Substitutions in an antibody Fv modelled against a KOW domain-containing protein

Target, a KOW domain-containing protein from a marine sediment metagenome: MLEIAPASEFKLRPGMLVLGKVNHTQVPGKISRITRGEVVVDFSGTGYGFTKAMRRRNLQVVLTRKARII

Starting Fv, with heavy and light chains each numbered sequentially: VH: EVQLVESGPGLVQPSQSLSITCTVSGFSLTNYFVHWVRQSPGKGLEWLGVIDTDGDTDYNAAFISRLSITKDNSKSQVFFKMNSLQPNDTAVYYCDRFDPNRDMEVYWGQGTLVTVSA VL: DVLMTQSPLSLPVSLGDQASISCRSSQTFLEDDGSISLEWYLQKPGQSPKLLIYKLSNRKYGVPDRFSGSGSGTDFTLKISRVEAEDLGVYYCFQADDETFTFGGGTKLEIK

The two are predicted to dock like this:
Amino acid sequence: MLEIAPASEFKLRPGMLVLGKVNHTQVPGKISRITRGEVVVDFSGTGYGFTKAMRRRNLQVVLTRKARII
Amino acid sequence: EVQLVESGPGLVQPSQSLSITCTVSGFSLTNYFVHWVRQSPGKGLEWLGVIDTDGDTDYNAAFISRLSITKDNSKSQVFFKMNSLQPNDTAVYYCDRFDPNRDMEVYWGQGTLVTVSA
Amino acid sequence: DVLMTQSPLSLPVSLGDQASISCRSSQTFLEDDGSISLEWYLQKPGQSPKLLIYKLSNRKYGVPDRFSGSGSGTDFTLKISRVEAEDLGVYYCFQADDETFTFGGGTKLEIK
Repeated sequence: MLEIAPASEFKLRPGMLVLGKVNHTQVPGKISRITRGEVVVDFSGTGYGFTKAMRRRNLQVVLTRKARII
Repeated sequence: EVQLVESGPGLVQPSQSLSITCTVSGFSLTNYFVHWVRQSPGKGLEWLGVIDTDGDTDYNAAFISRLSITKDNSKSQVFFKMNSLQPNDTAVYYCDRFDPNRDMEVYWGQGTLVTVSA
Repeated sequence: DVLMTQSPLSLPVSLGDQASISCRSSQTFLEDDGSISLEWYLQKPGQSPKLLIYKLSNRKYGVPDRFSGSGSGTDFTLKISRVEAEDLGVYYCFQADDETFTFGGGTKLEIK
């Protein structure tokens, strides 16, 4: 069971696991880059073959020990 | 090939509304933000607003009361509407897309000149 | 919103001079990862702006190493170590974070 929280509660960084909306579905992905106010999420490891630029407010962080420390 | 093309009215009368359509190709509006920028002799480049991949927007505070940006992902179009134009709104209006994954490219449309008659 | 103030408005130089352009913000702005998304653009007449520097100090591919960006907090600088004719035009700084996006007013680099 995945525990999640809004990204607004965290300082985001590359490598974090997040849920992002793709075609009306929340899909797990990994933050690859943060630049120019865009959080670039890589969904390629989940069967979707692409990256998507997203706002931090449109993401949820998958809670891990590492994510909770930051 | 990534392209953005602005289509606007050219001439607008004072106090009227401006509508510009940015038609994009070579990428999906569900994956990239689109920004709006204008350029005038008096003020140079001014950032106006952005629409994100989920359709949410942010606007320059100086324009927020009269600016609306929307899009239709299926038509690959972004719509820019600004109300209450005055002569100092005369500028070239651009849409642009940033690509953080390809050498930090910024793709600009050719721009559309909008003149507000005095 | 963050205000961006560039100085000088006009910077006359001789070819081969060092040039220094300042950009100041009204408040700090950081990405979530602590980096600073400050960009520098050069616009030549009749052309779209071209990105030179991103994330404070990173040169875009193909930009000569005579361009360097630096700064911290609210004070930022673009330096050109030896100005060449192709460097003439209007320079803009650009600030970004999750909430705000602002161009500076521009600095015209021109021949004395």

All structures are models, and every statement about binding is a prediction drawn from them rather than a measurement.

(1) When light Asp33 to Gln is introduced, the predicted complex is weaker. In the starting design, which serves as the baseline, this CDR-L1 aspartate lies against target Ile34. The variant cannot be placed reliably, so its contacts are unknown. Losing a negative charge near an arginine-rich surface may be the cost, although Asp33 forms no salt bridge itself. The baseline is kept.

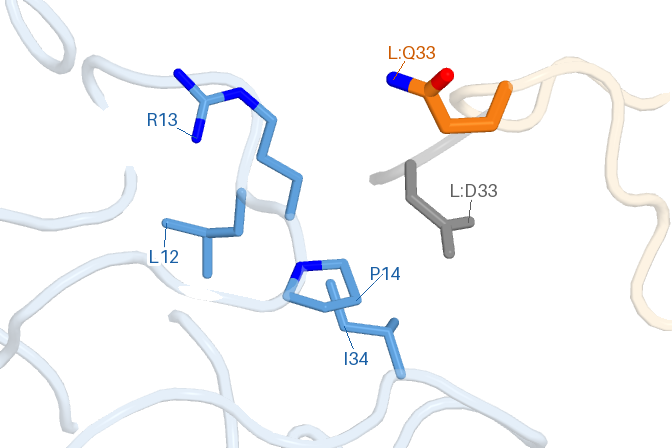
Light Asp33 to Gln, overlaid on the baseline pose near target Leu12, Arg13, Pro14 and Ile34, with the old side chain gray, the new one orange and target residues blue. Dashes in these pictures mark polar contacts in a single prediction; a bond that most other predictions lack is treated as absent in the text.

(2) For heavy Phe33 to Leu, the prediction is essentially unchanged binding. The CDR-H1 phenylalanine rests against target Glu38, Ala53, Met54 and Arg55. Leucine keeps all but Met54, while light Asp33 loses touch with target Ile34. A smaller nonpolar side chain apparently covers this patch adequately, but with no gain it is not adopted.

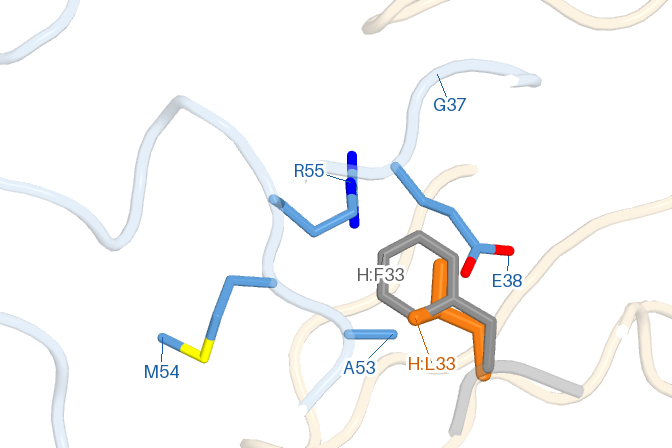
Heavy Phe33 to Leu with target Gly37, Glu38, Ala53, Met54 and Arg55.

(3) Here heavy Asp56 to Ile, light Glu31 to Pro and light Ser37 to Arg are examined together. Predicted binding is greatly diminished. In the baseline, heavy Asp56 (CDR-H2) forms a salt bridge with target Arg57. In CDR-L1, Glu31 lies along target Ile34 to Arg36 and hydrogen-bonds to the backbone of Arg36 and Gly37, while Ser37 bonds to the backbone of Arg36. No dependable pose emerges for the variant. Removing acids and adding an arginine plausibly suits this basic surface poorly, but no single substitution can be blamed, and none is kept.

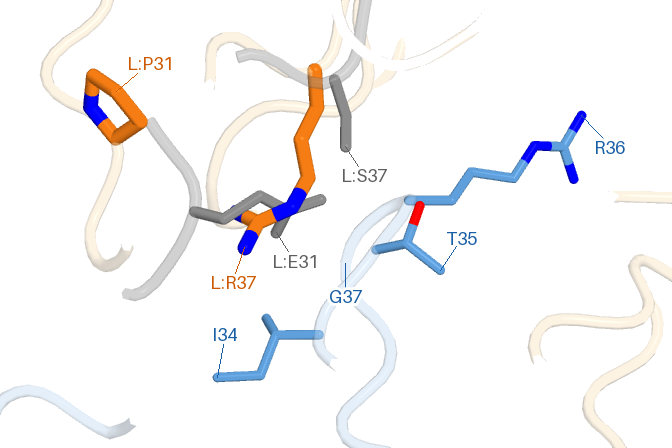
Light Glu31 to Pro and Ser37 to Arg, overlaid on the baseline pose beside target Ile34 to Gly37.

(4) With heavy Phe33 to Tyr, the candidate is expected to fall behind the baseline. Tyrosine adds only a hydroxyl to the ring that meets target Glu38, Ala53, Met54 and Arg55, yet the model no longer settles on a trustworthy arrangement. Since leucine is tolerated, the site may lack room or a bonding partner for a polar tip. Phe33 stays.

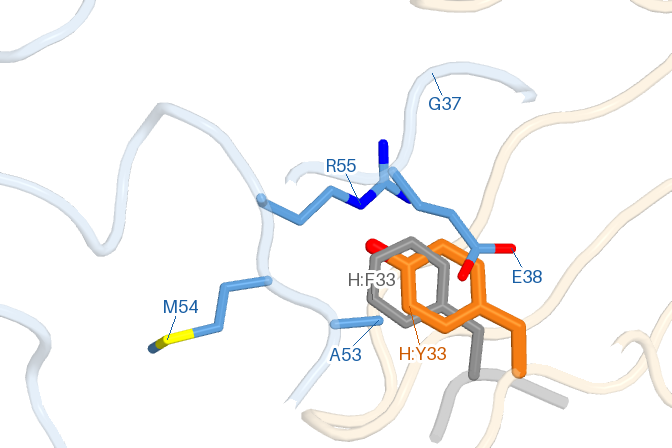
Heavy Phe33 to Tyr with target Gly37, Glu38, Ala53, Met54 and Arg55.

(5) The modelled grip of the heavy Pro100 to Phe variant tightens. This CDR-H3 proline touches target Val40 and makes a backbone hydrogen bond to Arg33. Phenylalanine preserves both and extends to Thr51 and Ala53, and light Asp32 gains a backbone-to-backbone bond with target Leu12. The benefit could come from wider coverage of the target's strands or from freeing the loop of proline's constraint. This candidate becomes the baseline.

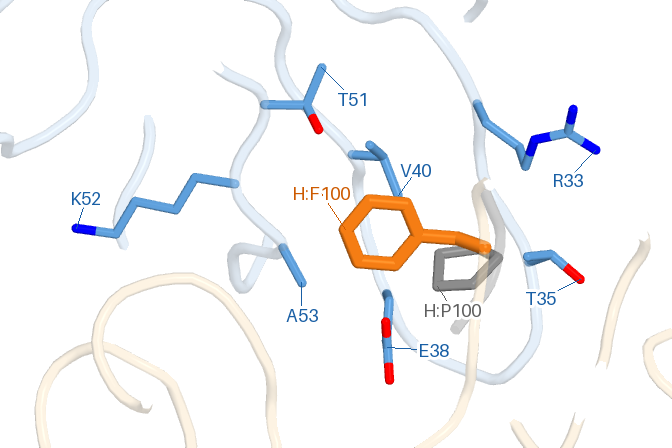
Heavy Pro100 to Phe with target Arg33, Thr35, Glu38, Val40 and Thr51 to Ala53.

(6) When light Ser37 to Tyr is introduced, the computed complex is much weaker. In the current baseline, the serine only grazes target Arg36. Tyrosine lies against Ile34 and Thr35 and hydrogen-bonds to the Ile34 backbone, but light Glu31 loses its contacts with Thr35 and Arg36, including its bond to the Arg36 backbone. The bulky ring seems to displace a more valuable neighbor, and the serine is retained.

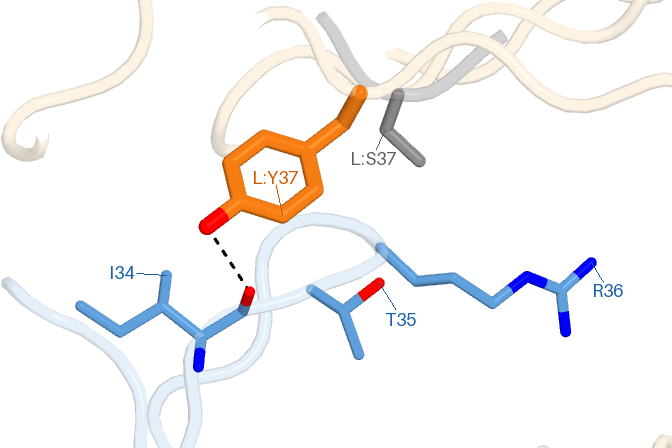
Light Ser37 to Tyr with target Ile34, Thr35 and Arg36.

(7) For heavy Thr53 to Ser, Asp54 to Val and Met104 to Glu together, the prediction is improved binding. In CDR-H2, Ser53 keeps the threonine's hydrogen bond to the target Ala53 backbone but not its contact with Lys52. Val54 gives up a salt bridge to Lys52 and a hydrogen bond to Asn58, and only skims the target. In CDR-H3, Glu104 replaces methionine's contact with target Arg33 by a hydrogen bond to Thr35, bringing an acid to a basic region. Heavy Thr30 and Asn101 gain backbone bonds to target Lys52 and Arg33, respectively, while light Glu31 and Asp32 lose some contact with Arg36 and Arg56. This comparison cannot apportion the credit, and all three substitutions enter the baseline.

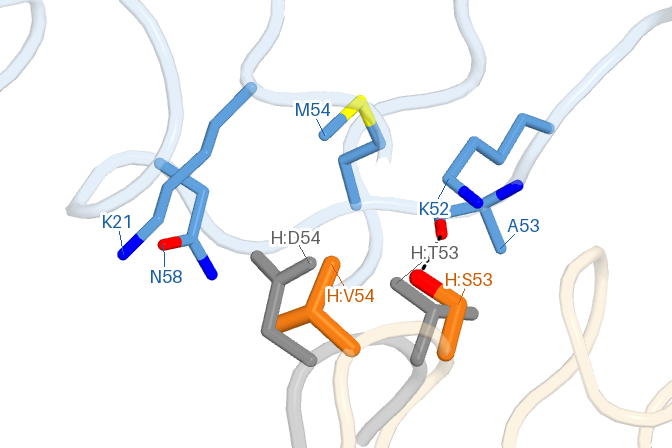
Heavy Thr53 to Ser and Asp54 to Val with target Lys21, Lys52, Ala53, Met54 and Asn58.

(8) Here heavy Phe98 to Arg is examined. Predicted binding is diminished. The CDR-H3 phenylalanine sits against target Thr35 and Arg36. Arginine hydrogen-bonds to Thr35 and still touches Arg36, but puts its own positive charge close to that residue's. Repulsion, along with loss of a well-fitting ring, probably outweighs the new bond. The baseline stands.

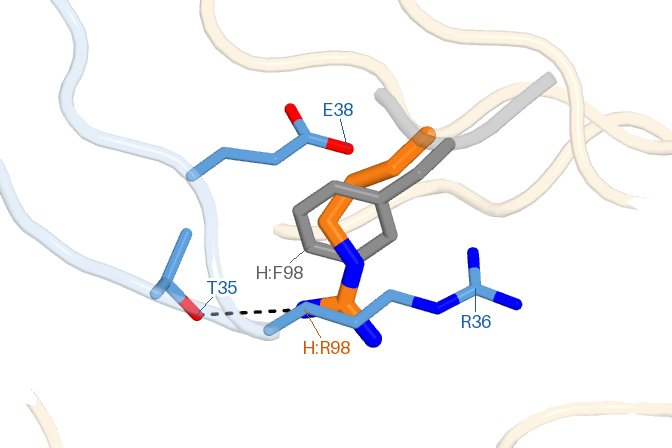
Heavy Phe98 to Arg with target Thr35, Arg36 and Glu38.

(9) With heavy Val54 to Trp, Thr57 to Arg and Phe98 to Leu combined, the candidate is expected to fall far behind the baseline. Val54 and Thr57, both in CDR-H2, have only marginal contacts, whereas Phe98 meets target Thr35 and Arg36. The variant's pose is too uncertain to interpret. Added bulk, a positive charge near target Arg57 and loss of the ring could each contribute. The set is discarded.

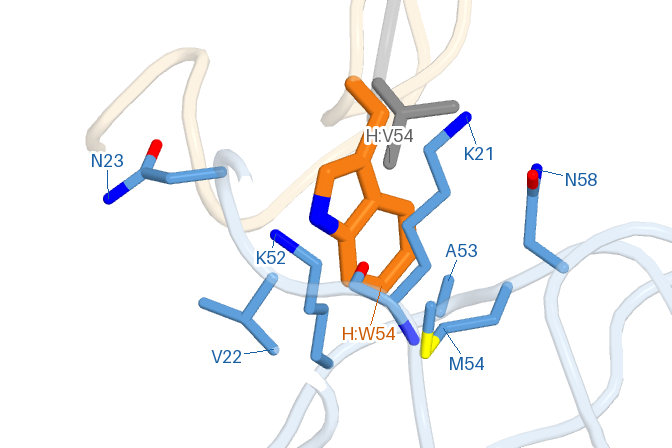
Heavy Val54 to Trp, overlaid on the baseline pose near target Lys21 to Asn23, Lys52 to Met54 and Asn58.

(10) The modelled grip of the heavy Asp99 to His variant loosens sharply. This CDR-H3 aspartate has no consistent target contact, and histidine merely brushes Arg33. Elsewhere, heavy Asp58 loses its salt bridge to target Arg57 and heavy Glu104 its bond to Thr35, although heavy Asp96 gains a salt bridge to Arg36. The effect appears indirect, perhaps through loop shape or overall charge. Asp99 is kept.

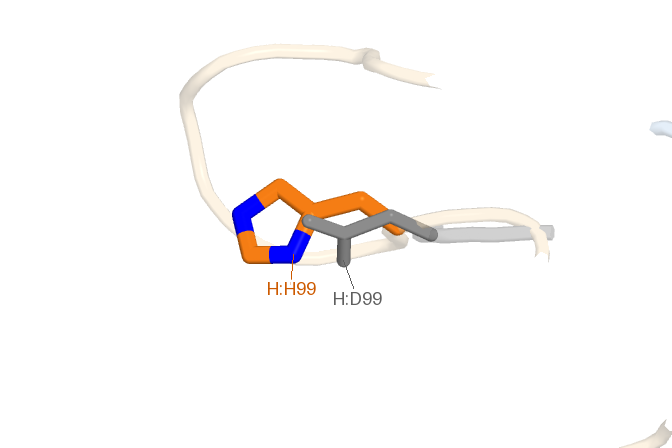
Heavy Asp99 to His, with no target residue near enough to be drawn.

(11) When heavy Phe33 to Leu is introduced into the present baseline, the predicted complex is about as tight as before. Leucine again holds target Glu38, Ala53 and Arg55 while letting go of Met54, and heavy Asp52 gains a hydrogen bond to target Asn58. The agreement with candidate 2 suggests that aromaticity is dispensable here. The baseline is unchanged.

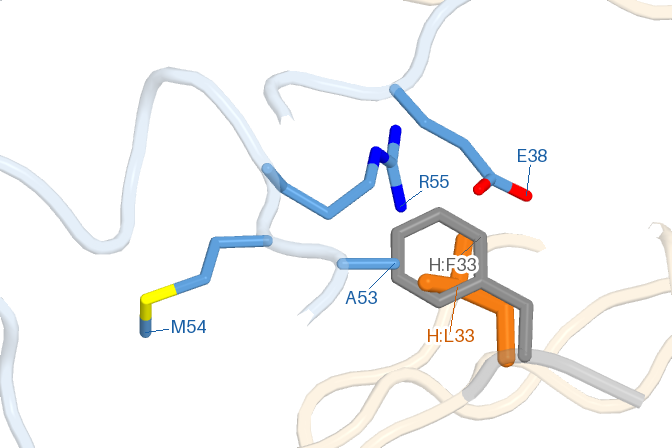
Heavy Phe33 to Leu with target Glu38, Ala53, Met54 and Arg55.

(12) For heavy Thr57 to Asp, the prediction is little change in binding. Both residues make only glancing contact with target Arg57, and the new acid forms no salt bridge. Heavy Asp56 gains a hydrogen bond to target Asn58 and heavy Phe100 reaches Lys52, without net benefit. Complementary charge seems to offer little when it does not engage a partner, and Thr57 remains.

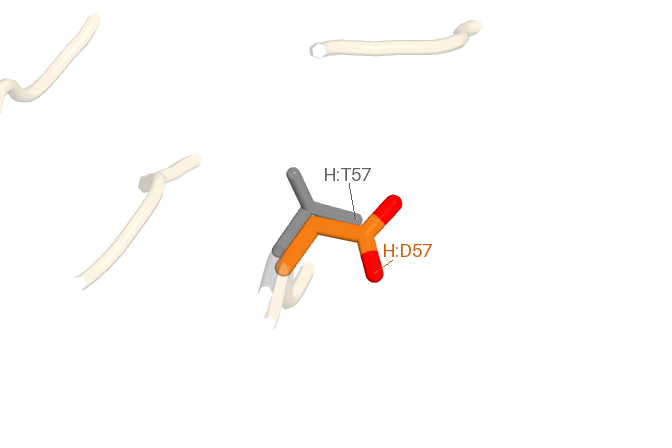
Heavy Thr57 to Asp, with no target residue within drawing range.

(13) Here heavy Phe100 to Gly is examined. Predicted binding is largely unaffected. Glycine keeps the backbone bond to target Arg33 but abandons the ring's contacts with Val40, Thr51 and Ala53. Light Asp32 and Asp33 pick up contacts with target Arg56 and Ile34, while light Asp98 loses a salt bridge to Arg56 and heavy Asn101 its bond to Arg33. The gain in candidate 5 may therefore owe more to removing proline than to adding a ring, though the backgrounds differ. Phe100 is retained.

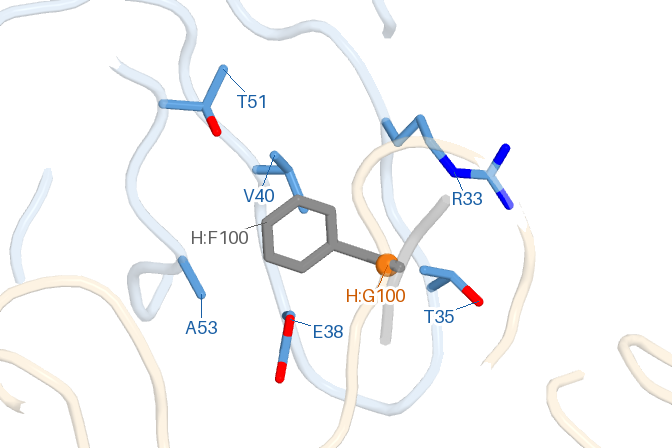
Heavy Phe100 to Gly with target Arg33, Thr35, Glu38, Val40, Thr51 and Ala53.

(14) With heavy Phe98 to Trp, the candidate is expected to trail the baseline. Tryptophan keeps contact with target Thr35 and Arg36 and adds Glu38. The light chain gains some packing, but its Asp32 loses a hydrogen bond to the target Leu12 backbone and its Asp98 the salt bridge to Arg56. The larger ring may shift the fit at the expense of these polar interactions, and it is not adopted.

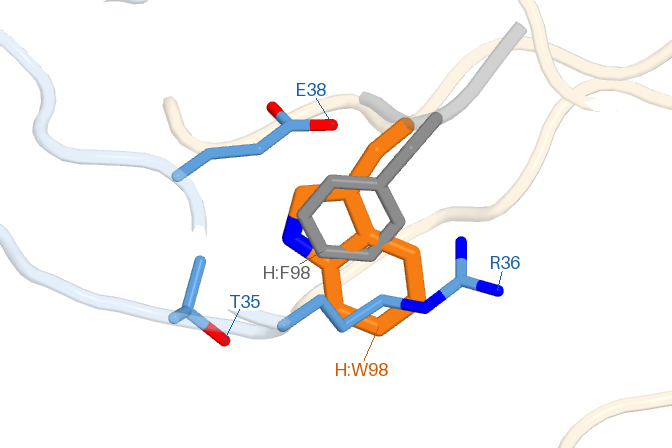
Heavy Phe98 to Trp with target Thr35, Arg36 and Glu38.

(15) The modelled grip of the heavy Val54 to Asp variant neither tightens nor loosens appreciably. This reversion restores the salt bridge to target Lys52, but heavy Thr30 loses its backbone bond to that lysine and light Asp98 its bridge to Arg56. The exchanges seem to cancel, suggesting that the gain in candidate 7 rests on Ser53, Glu104 or both. Val54 stays.

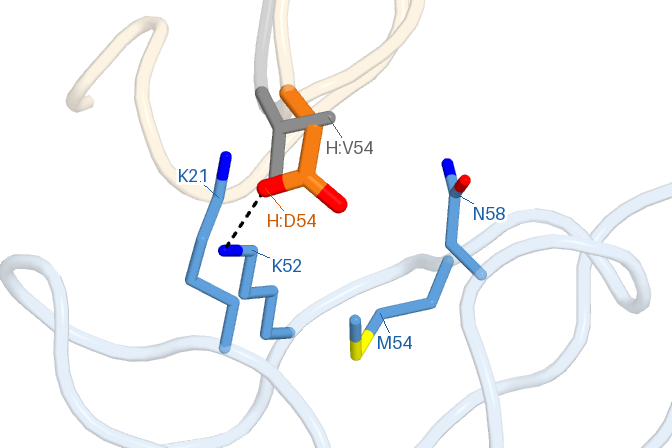
Heavy Val54 to Asp with target Lys21, Lys52, Met54 and Asn58.

(16) When light Phe101 to Tyr is introduced, the predicted complex is tighter. The CDR-L3 phenylalanine is only loosely in touch with target Arg36, and tyrosine is similarly peripheral to Arg36 and Gly37. Heavy Val54, Asp56 and Phe100 gain contacts with target Met54, Asn58 and Lys52, respectively, while light Lys55 leaves Thr35. Local contacts do not explain the gain, which may reflect a small reseating of the Fv. The substitution is carried forward.

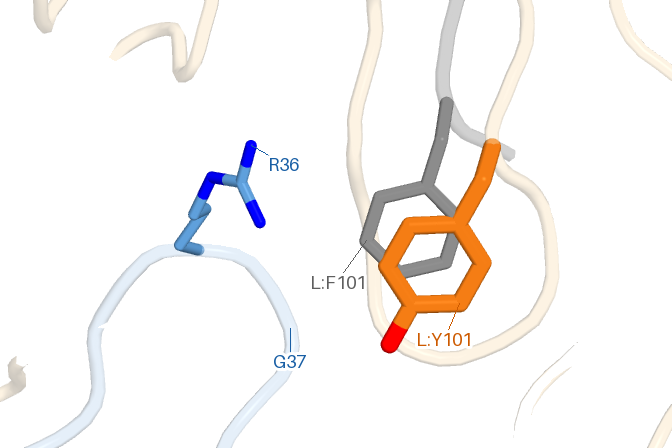
Light Phe101 to Tyr with target Arg36 and Gly37.

Candidate 16 is the best design overall, with a confidently modelled interface and far better predicted binding than the start. It carries heavy Thr53 to Ser, Asp54 to Val, Pro100 to Phe and Met104 to Glu, and light Phe101 to Tyr.

Final sequence: VH: EVQLVESGPGLVQPSQSLSITCTVSGFSLTNYFVHWVRQSPGKGLEWLGVIDSVGDTDYNAAFISRLSITKDNSKSQVFFKMNSLQPNDTAVYYCDRFDFNRDEEVYWGQGTLVTVSA VL: DVLMTQSPLSLPVSLGDQASISCRSSQTFLEDDGSISLEWYLQKPGQSPKLLIYKLSNRKYGVPDRFSGSGSGTDFTLKISRVEAEDLGVYYCFQADDETYTFGGGTKLEIK

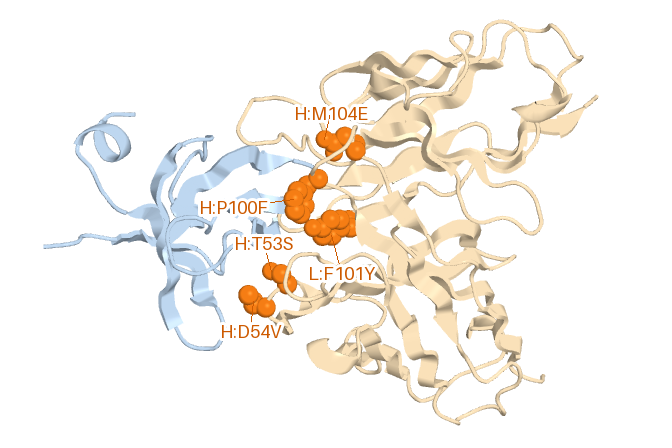
The whole final complex, with the target pale blue, the Fv pale orange and side chains that differ from the start as orange spheres.

Against this target, the predictions favor acids placed to meet its arginines. Light Glu39 pairs with target Arg36, light Asp32 with Arg56, heavy Asp58 with Arg55 and Arg57, and heavy Glu104 with Arg33. Arg36 is a focal point, also held by light Tyr41, Phe94 and Ala96, by heavy Phe98 and, through its backbone, by light Glu31. Heavy Asn31 and Ser53 secure the backbone of target Ala53.

The models prefer phenylalanine at heavy 98, phenylalanine or leucine at heavy 33, a small residue at light 37 and tyrosine at light 101. Heavy 100 accepts phenylalanine or glycine, both keeping the backbone bond to target Arg33, and heavy 54 accepts valine or aspartate. The predictions argue against positive charge beside target Arg36, extra bulk at heavy 98 or light 37, a hydroxyl on the heavy 33 ring, and replacing heavy Asp99 or light Asp33, even though neither forms a salt bridge to the target.